The target is MlpB from Weeksellaceae: MDTVWTLVCCRTGHTTQIGELVPSDEVCMVNDAYIDKKQFEVKFDGKTYYGCCEMCKERIPKDATVRMAIDPYSHKQVDKANAVIAVTGNNGEVSYFENKENYAKYVKKQ

The starting binder is a nanobody (VHH) of 112 residues: EVQLVESGGGLVQAGGSLRLSCVASGITISGRKMAWYRQPPGNERDWVATIDRYGTMYADSVKGRFTVSRDNAKNTLYLQMNSLEPEDTATYYCWDFMNQIWGQGTLVTVSS

A model of the two together, with the target as the first chain:
Amino acid sequence: MDTVWTLVCCRTGHTTQIGELVPSDEVCMVNDAYIDKKQFEVKFDGKTYYGCCEMCKERIPKDATVRMAIDPYSHKQVDKANAVIAVTGNNGEVSYFENKENYAKYVKKQ
Amino acid sequence: EVQLVESGGGLVQAGGSLRLSCVASGITISGRKMAWYRQPPGNERDWVATIDRYGTMYADSVKGRFTVSRDNAKNTLYLQMNSLEPEDTATYYCWDFMNQIWGQGTLVTVSS
């Protein structure tokens, strides 16, 4: 059973639904994980990214690998600042889609 | 013990091609997020390419010239480098995101 958000014991459900969209400001883009609390905002090159700690804030401007991802449907490169983000793994792991159409097609085929 | 061992580096003329290998042990590379970085002499390491279970992505400076791939049966990550330029001269490193480890590196020297 995945408990990534289920740290909130006040809810009776303890599973994160795979396929659900999440807001970008609750994702650590360095660890590619949904963390259901506001993350540190990092502005870089006119875009906004999010990270979980001070080291993540410093890494984002210096390392393109934490700013870019591969869309699971199209297999094309996508900028995380512009992505549609969904939980796709058991431990709050997220994936980044170029647009809502790719996301919808991906989850339908699962 | 997790180990990454890069090889295939050498001296090559500009415009040439070279294929680097990274043999992994202690982990299974299939579907795993891994990358190639490079360190030019006297400079910091720069990202080159990443592969994960969904596909590949490349730094702008190598896009169209380099291709990352893997052979799951050999547990080996490859970097095919074509149309090499002197600016590609560097020590190339294989990186495993999960364990945050590097190999020892393999030197590529591109002569004009």

All structures and binding effects described here are predicted by computation, and none has been measured. Residues are numbered sequentially along each chain, without an antibody numbering scheme.

At the starting site, the binder's CDR2 lies against target strands. Its Met57 packs against Met68, Ala69, Ile70 and Gln77, its Tyr54 rests on Ile70 and Pro72, and backbone hydrogen bonds join Tyr54 to target His75 and Tyr58 to target Gln77. Nearby, framework Tyr37 and Trp47 and CDR3 Phe97 meet the target's Asp63 and helical Ala64 and Thr65. Salt bridges link binder Lys33 to target Asp32, and binder Arg53 to target Glu93. Each candidate is made from, and compared with, the best design so far, called the parent.

Gly55Ser with Thr56Ala, both in CDR2, scores far below the parent. The original residues only graze target Ile70, and the candidate has no reliable pose. Such light contacts do not explain so large a drop.

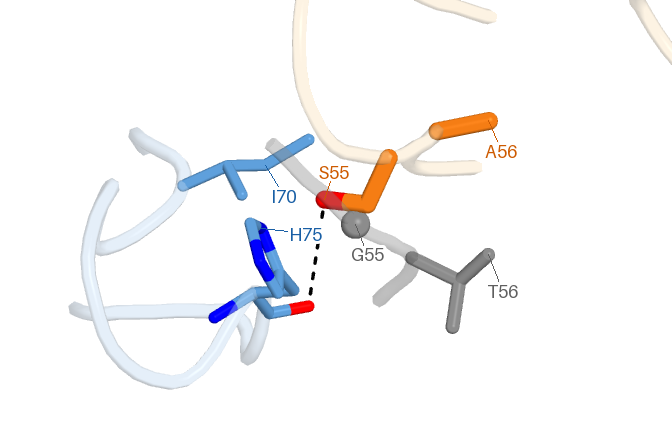
Gly55Ser and Thr56Ala near target Ile70 and His75, with old side chains gray, new ones orange and target residues blue. Here and below, any dashes link polar atoms that lie close in one sampled model; a bond that most other predictions lack is treated as absent in the text.

The CDR2 edits Asp52Glu and Tyr54Arg give a much poorer predicted binder. In the parent, Asp52 brushes target Ile70 while Tyr54 covers Ile70 and Pro72. The candidate cannot be placed with confidence, perhaps because charged arginine suits that nonpolar patch less well than a ring.

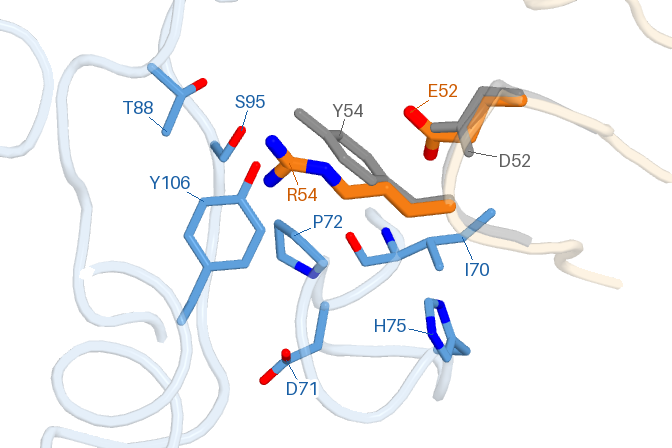
Asp52Glu and Tyr54Arg laid onto the parent's pose, near target Ile70, Pro72 and His75.

With Asp52Met and Tyr54Phe, the design scores far below the parent. Phenylalanine keeps the ring that meets target Ile70 and Pro72, yet no dependable pose emerges. The missing hydroxyl or the loss of charge at binder position 52 could be responsible.

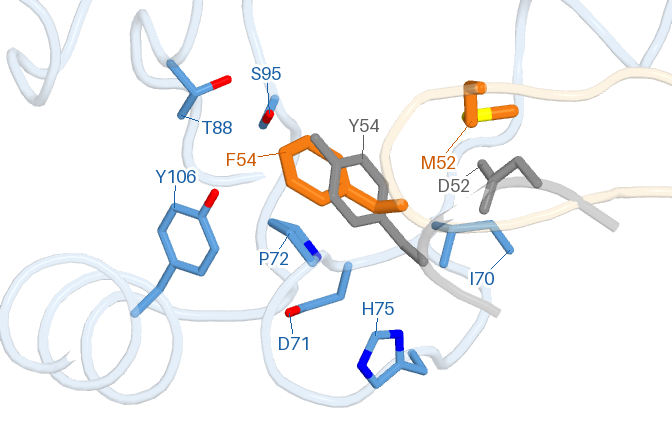
Asp52Met and Tyr54Phe beside target Ile70, Pro72 and His75.

Combining Gly55Pro and Thr56Arg makes a far poorer predicted binder. Light contact with target Ile70 gives way to an uncertain placement. Glycine permits backbone angles that other residues, especially proline, disfavor, so the loop's shape may be disturbed.

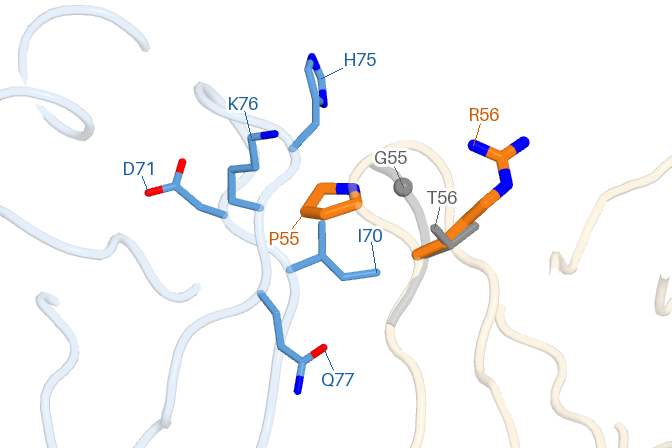
Gly55Pro and Thr56Arg laid onto the parent's pose, near target Ile70, His75 and Gln77.

Tyr54Phe paired with Gly55Met scores far below the parent. Both positions originally face target Ile70, and their new contacts cannot be trusted. The result fits a need for glycine at 55, although removing the tyrosine hydroxyl may also matter.

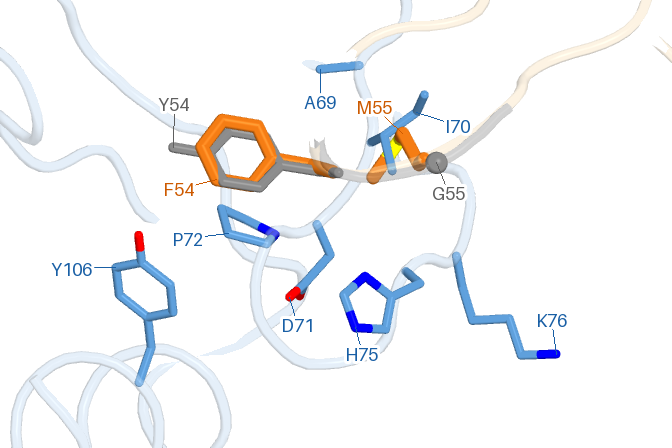
Tyr54Phe and Gly55Met laid onto the parent's pose, beside target Ile70, Pro72 and His75.

A candidate carrying Tyr54Asn and Thr56Tyr is a poorer predicted binder. It gives up the ring over target Ile70 and Pro72, adds one where threonine only skimmed Ile70, and has no convincing pose. A ring at 56 apparently cannot stand in for one at 54.

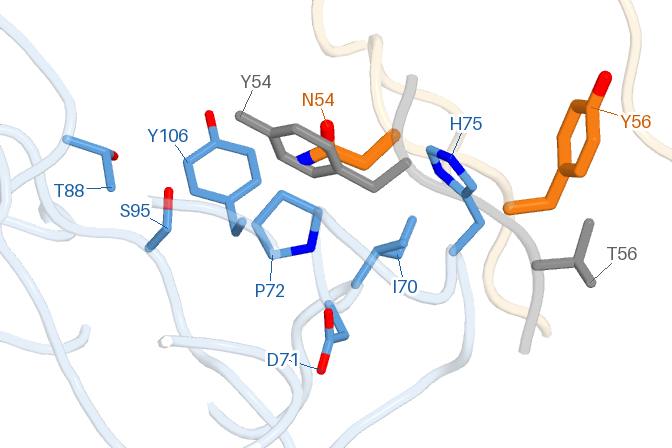
Tyr54Asn and Thr56Tyr near target Ile70, Pro72 and His75.

In CDR3, Trp95Tyr with Gln100Met scores above the parent. Neither old residue holds a steady contact. Now Tyr95 packs against and hydrogen-bonds to Arg59 on a target helix, which Met100 also grazes. Binder Tyr37 gains its own hydrogen bond to Arg59 and packing against target Asp63, although binder Lys33 comes near the like charge of target Lys80. Tyrosine plausibly suits arginine because it offers both a flat face and a hydroxyl acceptor. Both edits are carried forward.

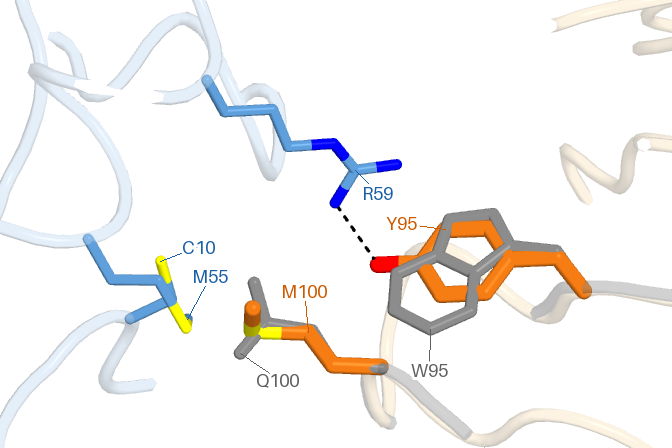
Trp95Tyr and Gln100Met near target Cys10, Met55 and Arg59, with the old binder laid onto the new pose.

Lys33Ser in CDR1 and Met57Tyr in CDR2 yield a much poorer predicted binder. Serine cannot keep the salt bridge to target Asp32, and rigid tyrosine may not fit where flexible methionine lies across target Met68, Ala69, Ile70 and Gln77. The pose is unresolved, and either edit could be the cause.

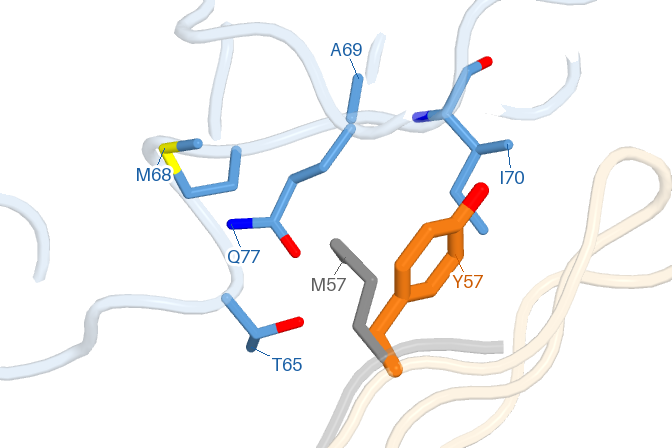
Met57Tyr laid onto the parent's pose, against target Met68, Ala69, Ile70 and Gln77.

Asp52Glu together with the CDR3 edit Met98Arg gives a better predicted binder. The longer Glu52 packs against target Ile70, which aspartate only brushed. Arg98 lightly touches target Asn31 and Glu93, where methionine had no lasting contact. The gain comes despite binder Arg53 losing its salt bridge and Tyr54 losing its Ile70 packing and backbone bond to His75. Both edits pass into the parent. Since Glu52 is accepted here, Tyr54Arg looks the likelier problem in their earlier pairing, though the parent was different then.

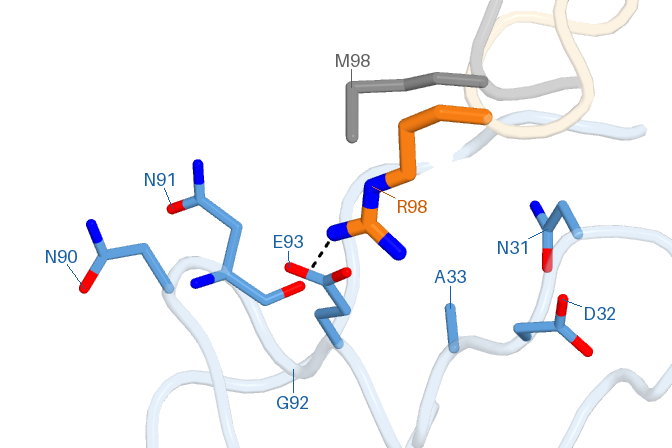
Met98Arg near target Asn31, Asp32 and Glu93.

Thr50Gln and Glu52Val, in CDR2, score far below this parent. Thr50 hydrogen-bonds to target Thr65 and Glu52 lies against Ile70, whereas the candidate finds no reliable placement. Glutamine may be too long for the first role, or branched valine too short for the second.

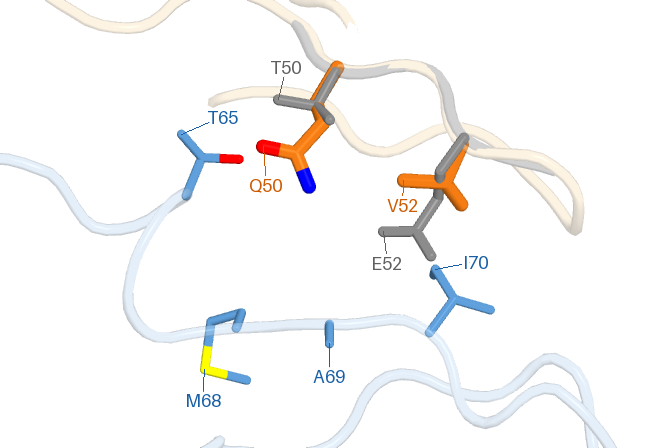
Thr50Gln and Glu52Val laid onto the parent's pose, near target Thr65 and Ile70.

The pair Tyr54Met and Arg98Gly makes a far poorer predicted binder. It removes the ring now resting on target Pro72 and His75, along with the side chain reaching toward Asn31 and Glu93, and leaves the pose uncertain. Lost aromatic packing or a looser CDR3 could account for this.

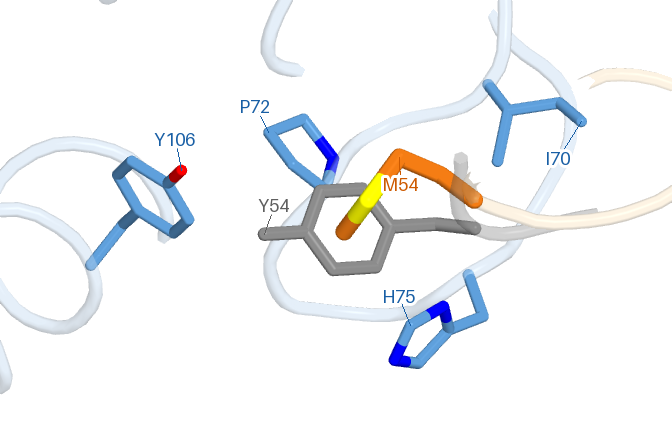
Tyr54Met beside target Ile70, Pro72 and His75.

With Gly55Arg and Met57Asn, the candidate scores far below the parent. No trustworthy complex is obtained. Short, polar asparagine is probably a poor substitute for methionine against target Met68, Ile70 and Gln77, and arginine may crowd the spot where glycine skims Ile70.

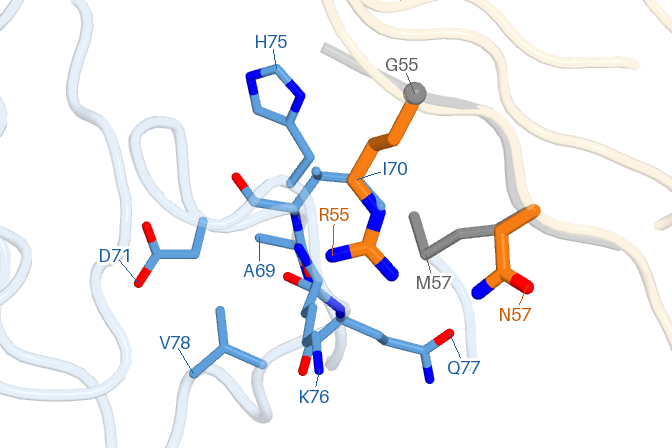
Gly55Arg and Met57Asn laid onto the parent's pose, near target Ile70, His75 and Gln77.

Gly55Ser plus the reversion Tyr95Trp produces a much poorer predicted binder. The glycine beside target Ile70 and the hydroxyl bonded to target Arg59 both go, and the new pose is in doubt. Either loss may contribute.

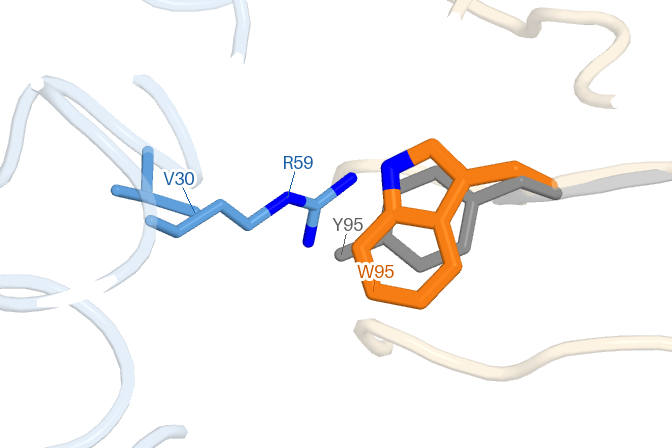
Tyr95Trp laid onto the parent's pose, beside target Val30 and Arg59.

Tyr95Trp, this time with Arg98Phe, scores far below the parent. Trp95 still packs against target Arg59 but makes no hydrogen bond to it, and Phe98 loses arginine's light contact with target Asn31 and Glu93. This suggests that packing alone is insufficient at 95, although the edit at 98 may share the cost.

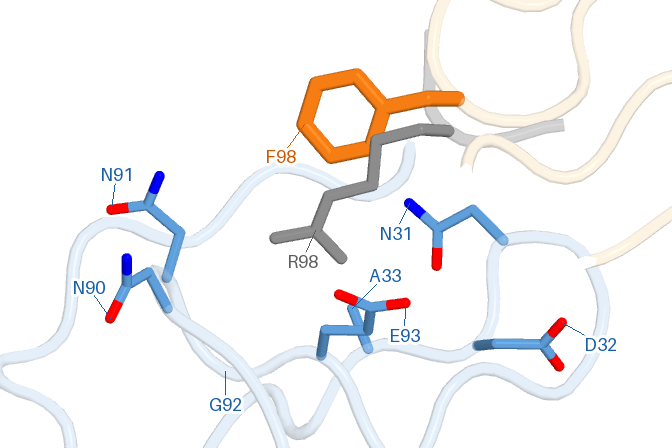
Arg98Phe near target Asn31, Asp32 and Glu93.

The candidate with Tyr54Thr and Arg98Asn is a far poorer predicted binder. Thr54 keeps the packing against target Pro72 and His75 and regains the backbone bond to His75, while binder Trp47 adds a hydrogen bond to target Thr65. Asn98 has no stable partner. These contacts do not readily explain the drop, and they show that extra hydrogen bonds need not improve a prediction.

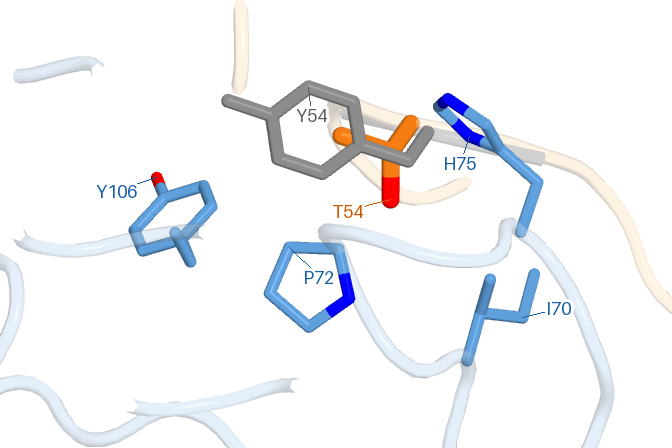
Tyr54Thr beside target Ile70, Pro72 and His75.

Phe97Tyr and Asn99Ser, both in CDR3, score below the parent. Tyr97 retains packing against target Thr65, adds a hydrogen bond to it and reaches Val66, while Ser99 newly brushes target Thr6. Binder Lys33 and Tyr37 also gain hydrogen bonds to Thr65, the former to its backbone. However, binder Thr50 loses its bond there, and Trp47 and Met57 lose contact with target Ala64 and Met68, respectively. The rearrangement seems to cost more than it returns.

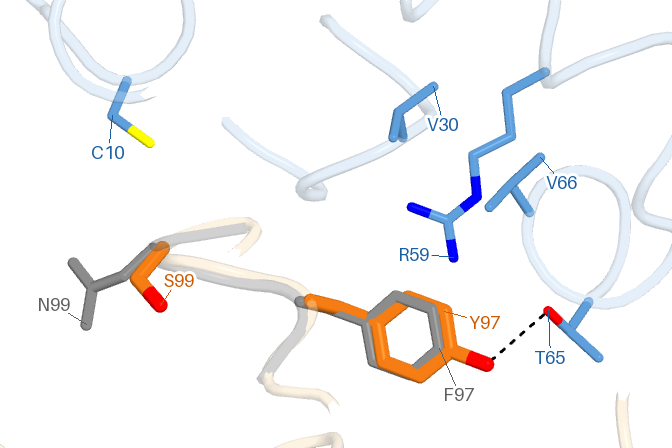
Phe97Tyr and Asn99Ser near target Arg59, Thr65 and Val66.

Arg98Tyr with the reversion Met100Gln is a better predicted binder. Position 98 stays peripheral, trading light contact with target Asn31 and Glu93 for a touch on Arg11. In the parent, Met100 packs against target Cys10 and Asn31. Gln100 instead rests on Val8 and hydrogen-bonds to Asn31 and the backbone of Cys9. Its amide plausibly suits these polar loop groups, though it had no steady contact in the starting design, so its value probably depends on the other changes. Both edits are kept.

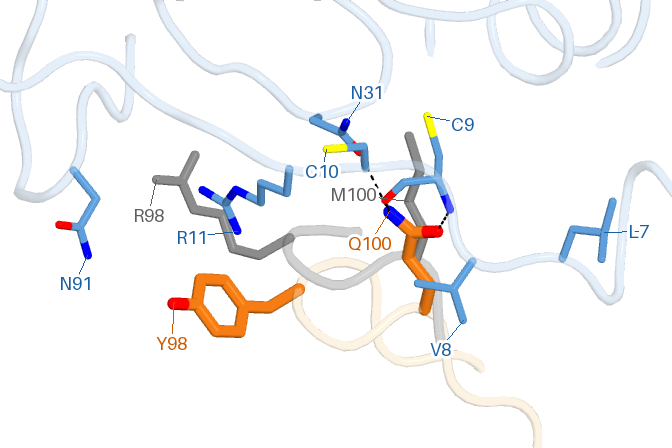
Arg98Tyr and Met100Gln near target Val8, Cys9, Arg11 and Asn31.

Glu52Arg and Gln100Tyr score far below the new parent. One reverses the charge of the side chain against target Ile70, and the other replaces the amide bonded to target Cys9 and Asn31 with a bulky ring. No credible pose results, and either edit could be responsible.

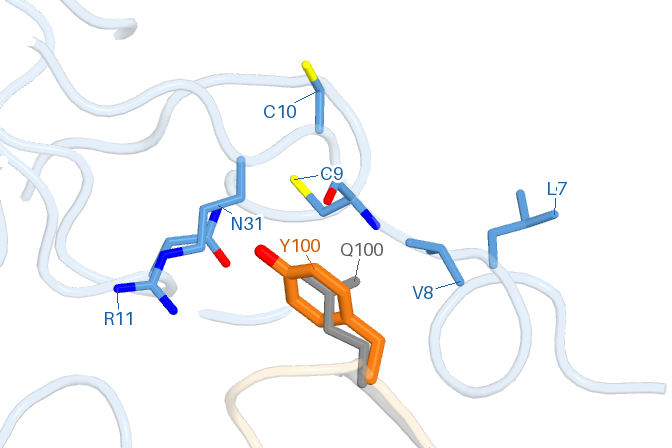
Gln100Tyr laid onto the parent's pose, near target Val8, Cys9 and Asn31.

The best design overall carries Asp52Glu, Trp95Tyr and Met98Tyr relative to the start, with Gln100 restored: EVQLVESGGGLVQAGGSLRLSCVASGITISGRKMAWYRQPPGNERDWVATIERYGTMYADSVKGRFTVSRDNAKNTLYLQMNSLEPEDTATYYCYDFYNQIWGQGTLVTVSS

It is a far better predicted binder than the starting nanobody, and its interface is modelled with confidence.

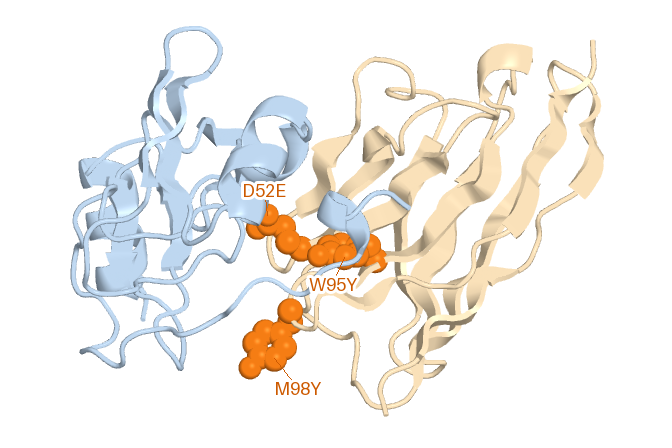
The whole final complex, with the target pale blue, the binder pale orange and side chains that differ from the start as orange spheres.

Because the edits come in pairs, preferences at single positions are inferences. In CDR3, the predictions favor side chains that both pack and hydrogen-bond: Tyr95 against target Arg59, and Gln100 against target Val8, Cys9 and Asn31. In CDR2, they favor the reach of Glu52 toward target Ile70, the ring of Tyr54 over Ile70, Pro72 and His75, glycine at 55, and flexible, nonpolar Met57 across the target strands.

Around target Ala64 and Thr65, the favored design keeps aromatic Trp47 and Phe97 and the small hydroxyl side chain of Thr50. Its framework Tyr37 engages target Trp5, Arg59 and Asp63, its Trp102 also meets Trp5, and its Lys33 pairs with target Asp32. Like charges remain close between binder Lys33 and target Lys80, and between binder Glu44 and target Asp2, at unknown cost.

The predictions disfavor every candidate that replaces binder Tyr54, Gly55 or Met57 or returns tryptophan to position 95, and they caution against adding hydrogen bonds at the expense of established packing.